# Reshaping a nanobody's interface with CbpM

The target is the chaperone-modulator protein CbpM from Marinobacter nitratireducens: MLTVEDSGVLYTLREVCERGGCHAELVIKMVSYGIVEPAPGAGGEEGQQWAFDLPSLLRIQKAIRLQRDLNINLPGLAMSLDLLDEMDTMRREISCLRQRLAQFSSGAGEE

The starting binder is a nanobody of 113 residues: DVQLQASGGGSVQAGGSLRLSCVASQNLPSNTVLGWYRQVPGSQRERVALILKGGTIYAGSVEGRFTISRDNAKNSIYLQMNNLKPEDSAVYYCRALNGRDYWGQGTQVTVSS

In silico complex, binder last:
Amino acid sequence: MLTVEDSGVLYTLREVCERGGCHAELVIKMVSYGIVEPAPGAGGEEGQQWAFDLPSLLRIQKAIRLQRDLNINLPGLAMSLDLLDEMDTMRREISCLRQRLAQFSSGAGEE
Amino acid sequence: DVQLQASGGGSVQAGGSLRLSCVASQNLPSNTVLGWYRQVPGSQRERVALILKGGTIYAGSVEGRFTISRDNAKNSIYLQMNNLKPEDSAVYYCRALNGRDYWGQGTQVTVSS
């Protein structure tokens, strides 16, 4: 299911740090490892300040919890988050295939 | 390994301008976070400005006076510093973050009243 971005809420670096309970340096490093990307994504207009949407804030909070719980370095954290993203993608595909299979089996059974 | 060479520092009177340059020894990926930090002896290094793909962050004390920019063709970043104040006097360091953390050697900026 394609998610619709919640377009009304953007957070500054300061606000992300306040809500995440972390220092700006950690968020900056996460950006440098590609864990999150400031909105509206790369290539913003001149003078545009870094901003983070709600999914990015939630991902930063998840990253902080994982780093704390696993006591891993930033490269390991970035890899872990990439793997979790891949797993979520696979779960969605499996769910979609199961739904199609159920629809096909229901339709095929009437023949 | 990336080496960063900062230059453009010097002495200037309050109200003046300087332009700092930082040249990387090799191409930096477009997703590299680039920036300028400064340090006064006895104090912690302070973030001045960052740039990633045109998006920027500035310290509140320099907003509206300093402008960071990137020239990918020259593997360079710049810090245009206008309306300089004595409190802007520091050693300015450029930084590149692309998974690895690289720092320049610094360039001295001195602003006299």

The site on CbpM combines a helical face, which includes Glu25, Ile28, Lys29, Ser32 and Tyr33, with neighboring loops and strands that carry Glu37, Pro38 and Trp50. The nanobody's CDR3 meets the helix, while CDR2 lies against the strand holding Trp50. Numbering runs sequentially along each chain and follows no antibody scheme.

All structures and binding effects here are predictions from a model, not experimental measurements. Each mutant is built on the current lead and compared with it, beginning with the starting nanobody.

## L50M, L97V and G99Y

Predicted affinity falls sharply with these three substitutions. In the lead, the binder's Leu50 in CDR2 rests against the target's Ile28 and Trp50. In CDR3, Leu97 touches target Ser32, and the backbone of Gly99 hydrogen-bonds to target Tyr33. The mutant has no reliable bound structure, so the loss cannot be traced to one change.

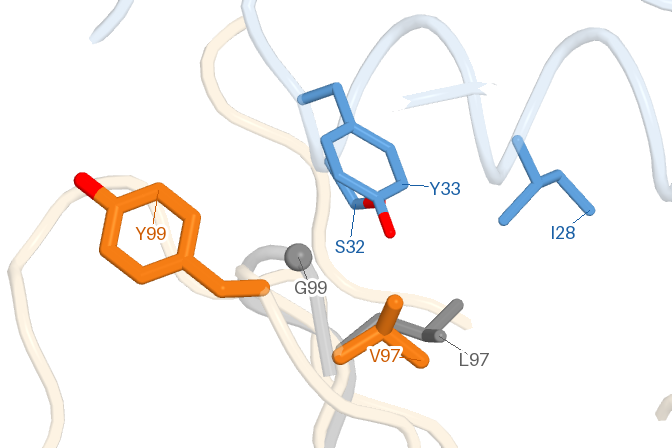
G99Y and L97V are overlaid on the lead's pose near target Ile28, Ser32 and Tyr33, with old side chains in gray, new ones in orange and target residues in blue. Here and below, any dashes link polar atoms that lie close in one sampled model; the description keeps to bonds found in a majority of the models.

## L50M, G99N and D101N

Here too, predicted binding is greatly reduced, and the model cannot place the nanobody with confidence. The binder's Asp101 in CDR3 has no steady partner on the target, which makes the changes at the contacting positions, 50 and 99, the likelier causes. L50M appears in both mutants so far, but never alone.

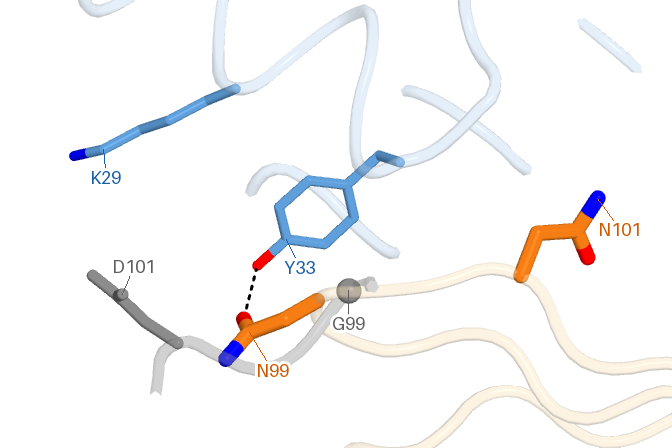
G99N and D101N are shown with target Lys29 and Tyr33.

## L52Y

Tyrosine at this CDR2 position leaves predicted binding essentially unchanged. The binder's Leu52 touches target Pro38 and Trp50. The larger ring keeps both, reaches Val31 and Glu37, and hydrogen-bonds to Glu37. In CDR1, Asn31 also gains a hydrogen bond to the backbone of target Ser32. The extra contacts bring no clear benefit, and Leu52 stays.

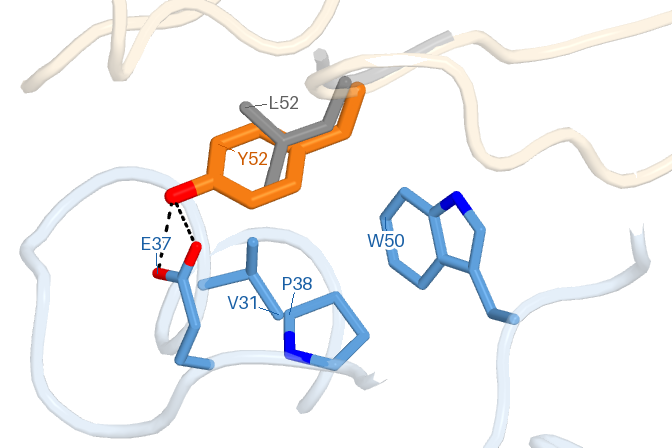
L52Y is shown among target Val31, Glu37, Pro38 and Trp50.

## L97S

This single substitution causes a steep fall in predicted affinity. The binder's Leu97 lies against Ser32 on the target helix, and with serine in its place no dependable pose emerges. A small polar side chain probably cannot cover the helix surface as leucine does.

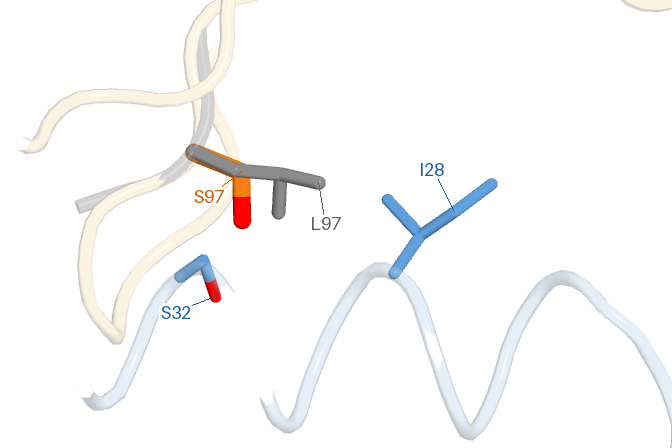
L97S is overlaid on the lead's pose beside target Ile28 and Ser32.

## L52F

Predicted affinity rises, and this mutant becomes the current lead. Like tyrosine, the binder's Phe52 extends leucine's contacts with target Pro38 and Trp50 to include Val31 and Glu37. Aromatic rings fit well against proline and tryptophan. Tyrosine may gain less because its hydroxyl must give up water to enter the interface, a cost its hydrogen bond may not repay.

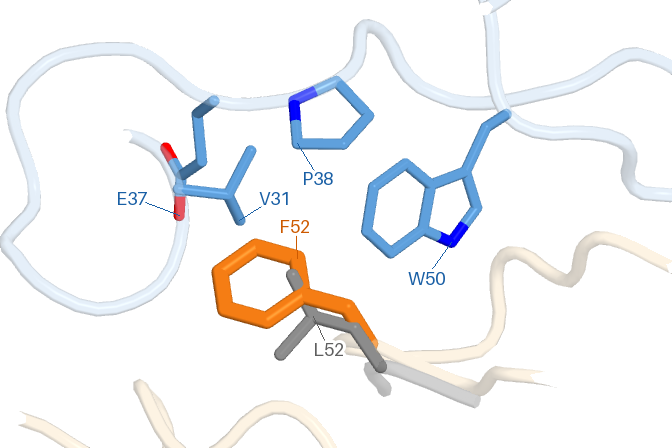
L52F is shown with target Val31, Glu37, Pro38 and Trp50.

## T56L

There is no appreciable change in predicted binding. The binder's Thr56 in CDR2 forms backbone-to-backbone hydrogen bonds with target Gln48 and Trp50. Leucine preserves them and adds a contact with target Gly47. This position seems to work mainly through its backbone, which either residue can supply. The lead keeps threonine.

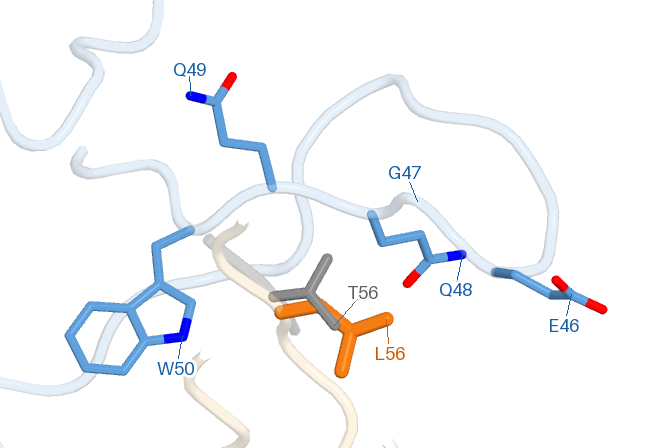
T56L is shown along target Glu46, Gly47, Gln48, Gln49 and Trp50.

## G99N

Predicted binding is strongly reduced by this substitution alone. The binder's Gly99 makes a backbone hydrogen bond to target Tyr33, whereas the asparagine mutant yields no trustworthy complex. Asparagine may disturb the local shape of CDR3, though the contacts do not show how. G99N could be enough to account for the loss in the earlier triple mutant that contains it.

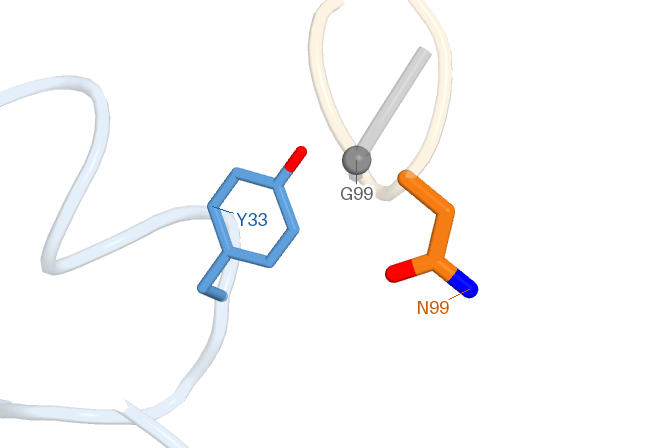
G99N is overlaid on the lead's pose next to target Tyr33.

## T56L, I57T and G99R

Together these improve predicted binding, and all three join Phe52 in the current lead. The binder's Leu56 again keeps the backbone bonds and touches target Gly47. Next to it, Thr57 retains isoleucine's contact with target Trp50 but lets go of Leu13. Arg99 only grazes target Tyr33, without glycine's hydrogen bond. Elsewhere, the binder's framework Arg47 shifts from target Ile28 to Leu13, and its Lys53 picks up target Ala42.

T56L is neutral alone, which points toward the other substitutions or the combination, but the contacts offer no clear explanation. The result does show that position 99 need not be glycine, at least in this setting.

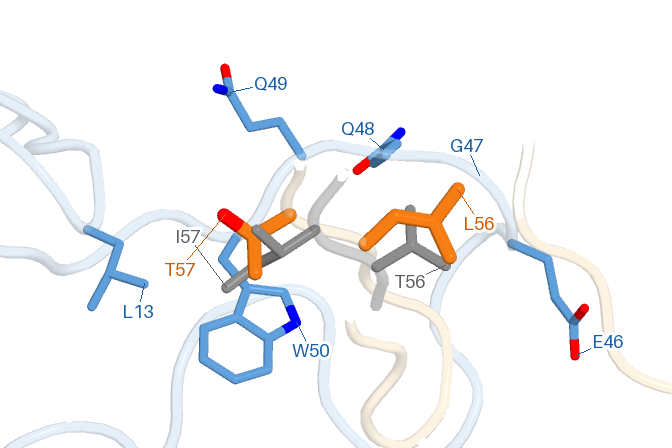
T56L and I57T are shown with target Leu13 and the stretch from Glu46 to Trp50.

## G55N, L56D and R99V

Predicted affinity drops a long way, and no convincing pose remains. In the lead, the backbone of binder Gly55 bonds to target Trp50, Leu56 pairs with the same strand, and Arg99 brushes target Tyr33. Aspartate at 56 would put a negative charge near target Glu46, a possible source of repulsion, but any of the three could be responsible.

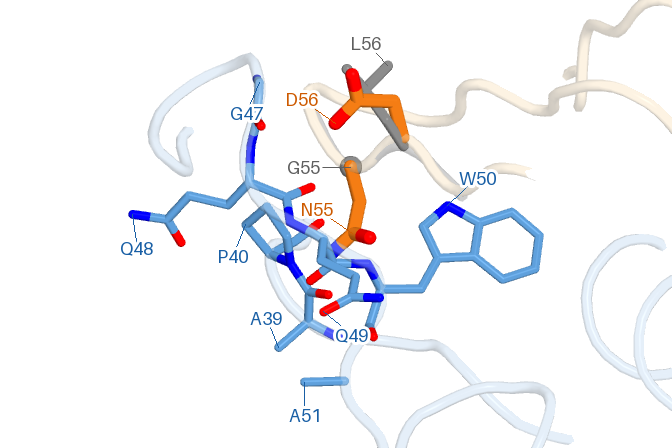
G55N and L56D are overlaid on the lead's pose near target Ala39, Pro40 and Gly47 through Ala51.

## R95N

Replacing this CDR3 arginine greatly reduces predicted binding. The binder's Arg95 forms a salt bridge with target Glu25, although it also sits near the like charge of target Lys29. Asparagine is shorter and neutral, and the mutant finds no well-defined binding position. The salt bridge appears to be worth much more than any relief from repulsion.

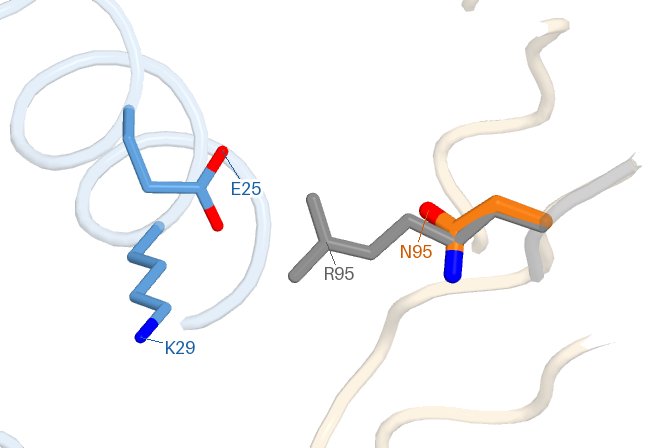
R95N is overlaid on the lead's pose beside target Glu25 and Lys29.

## N31W, G55K and L56N

The outcome is a large fall in predicted affinity, with no reliable structure to inspect. The binder's Asn31 in CDR1 makes only a glancing contact with target Ser32, and tryptophan adds considerable bulk there. The other substitutions put a charged and a polar side chain where CDR2 bonds to the target's Trp50 strand. These effects cannot be separated.

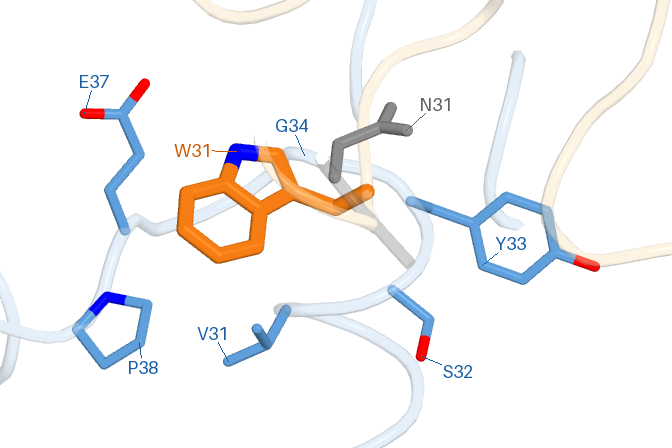
N31W is shown near target Val31, Ser32, Tyr33, Gly34, Glu37 and Pro38.

## F52A

Predicted binding is much reduced. Where the binder's Phe52 spans target Val31, Glu37, Pro38 and Trp50, alanine reaches only Trp50. The binder's Lys53 also stops packing against target Glu37 and Ala42, and its Arg47 leaves target Leu13. Removing the ring likely leaves a gap and loosens the surrounding interface.

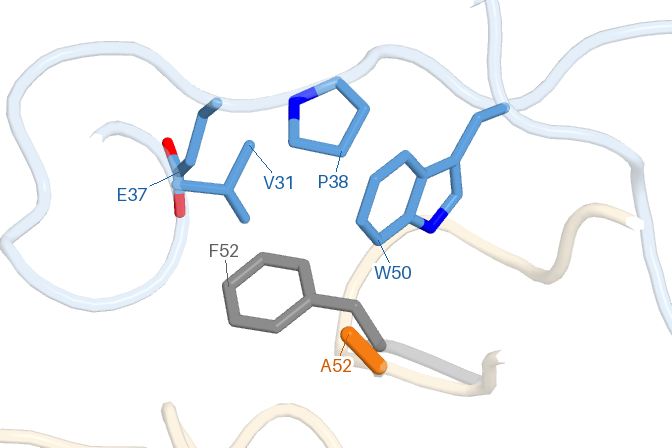
F52A is shown with target Val31, Glu37, Pro38 and Trp50.

## F52L

With the original leucine restored, predicted affinity falls, though less than with alanine. The binder's Leu52 holds target Pro38 and Trp50 but misses Val31 and Glu37, and its neighbor Lys53 again loses packing against target Glu37 and Ala42. Phenylalanine thus outperforms leucine in two backgrounds, suggesting that this spot rewards a broad nonpolar ring.

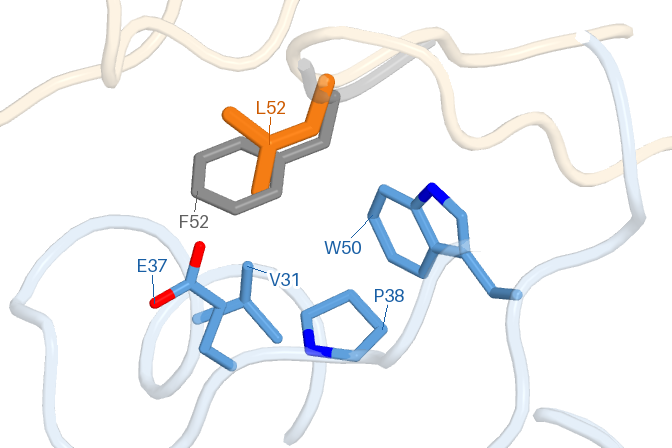
F52L is shown among target Val31, Glu37, Pro38 and Trp50.

## G54W

Tryptophan at this CDR2 position reduces predicted binding. The binder's Gly54 makes a backbone-to-backbone hydrogen bond with target Gly47. Trp54 gives this up for a contact with target Pro40, while binder Lys53 loses target Ala42. Glycine allows backbone angles that other residues find costly, so the bulky replacement may strain the turn.

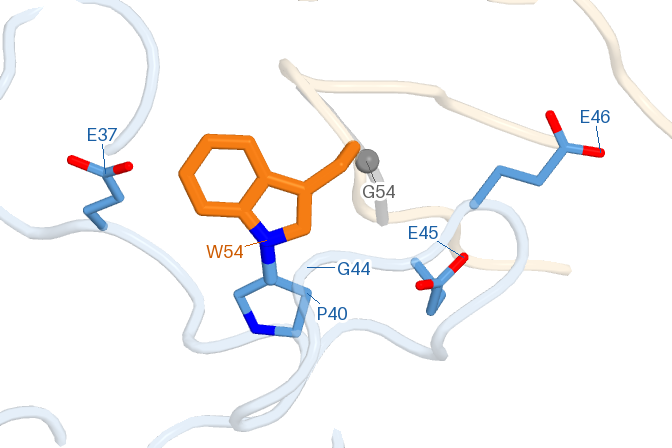
G54W is shown near target Glu37, Pro40, Gly44, Glu45 and Glu46.

## N98D

Predicted binding stays about the same. The binder's Asn98 in CDR3 lightly brushes target Ser32 and Tyr33, and aspartate brushes only Ser32. Such a peripheral position can apparently take a negative charge with little consequence. The lead retains asparagine.

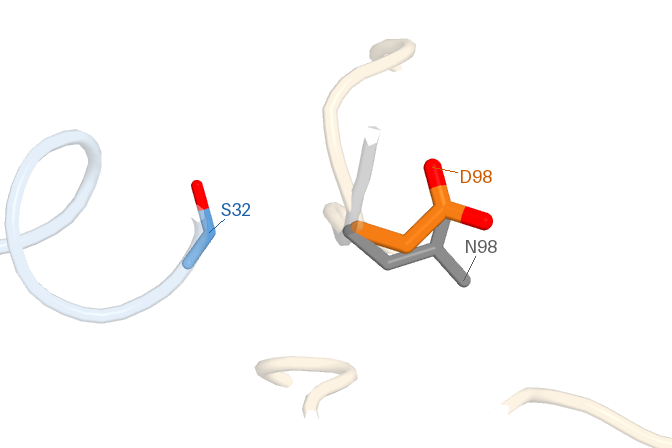
N98D is shown beside target Ser32.

## G54S, T57A and L97A

Predicted affinity falls heavily, and the bound arrangement becomes uncertain. In the lead, binder Gly54 bonds to target Gly47, Thr57 touches target Trp50, and Leu97 now covers target Ile28, Lys29 and Ser32. The earlier L97S result makes shortening Leu97 a plausible cause, but the two CDR2 changes may contribute.

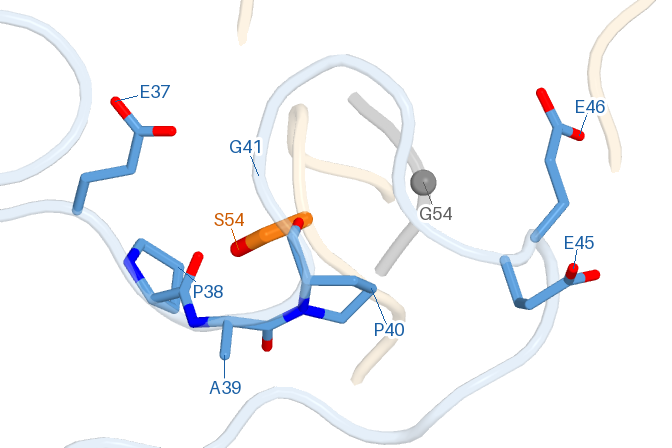
G54S is overlaid on the lead's pose near target Glu37 through Gly41, Glu45 and Glu46.

## G55L

Predicted binding is improved, making this mutant the current lead. The binder's Leu55 keeps glycine's backbone hydrogen bond to target Trp50 and adds side-chain packing against Pro38, Ala39, Pro40 and Gln48. Leucine probably succeeds by covering a largely nonpolar patch that glycine leaves open.

The binder's framework Glu63 also gains a hydrogen bond to target Gln49. Meanwhile, its Arg47 and Lys53 lose target Leu13 and Ala42, respectively, and Gly54 loses its bond to target Gly47. That bond is therefore dispensable here, so its loss may not be the whole explanation for G54W.

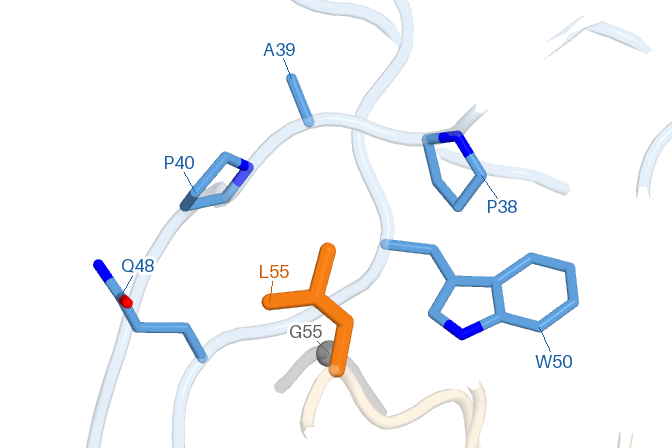
G55L is shown with target Pro38, Ala39, Pro40, Gln48 and Trp50.

## What CbpM wants from a binder

The best design overall carries L52F, G55L, T56L, I57T and G99R. Its interface is modelled with confidence, and its predicted binding is far better than that of the starting nanobody.

Its sequence is: DVQLQASGGGSVQAGGSLRLSCVASQNLPSNTVLGWYRQVPGSQRERVALIFKGLLTYAGSVEGRFTISRDNAKNSIYLQMNNLKPEDSAVYYCRALNRRDYWGQGTQVTVSS

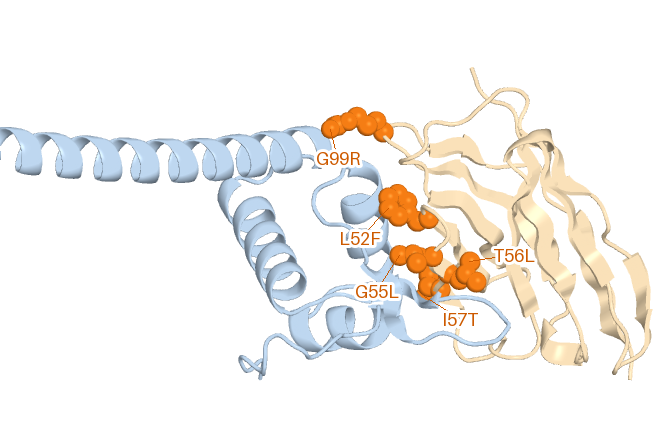
The final complex shows the target in pale blue and the binder in pale orange, with side chains that differ from the start as orange spheres.

The predictions favor a mostly nonpolar surface around the target's Trp50 and Pro38. On the binder, that means phenylalanine at 52 and leucine at 55, alongside Val33, Leu50 and Thr57. The backbone at binder positions 55 and 56 anchors CDR2 to the target strand, and position 56 accepts either threonine or leucine.

Against the target helix, the model prefers a leucine-sized hydrophobic side chain at binder position 97 and arginine at 95 to pair with target Glu25. The final interface also includes a salt bridge from binder Lys53 to target Glu37 and a hydrogen bond from binder Tyr37 to target Glu25, though neither binder residue is tested by substitution. Binder Arg99 rests against target Tyr33, but its individual contribution is unknown.

The predictions argue against shrinking the binder's Phe52 or Leu97, removing the charge of Arg95, or placing tryptophan at 54 or asparagine at 99. Polar or charged replacements at 55 and 56 and methionine at 50 also merit caution, although they appear only in combinations.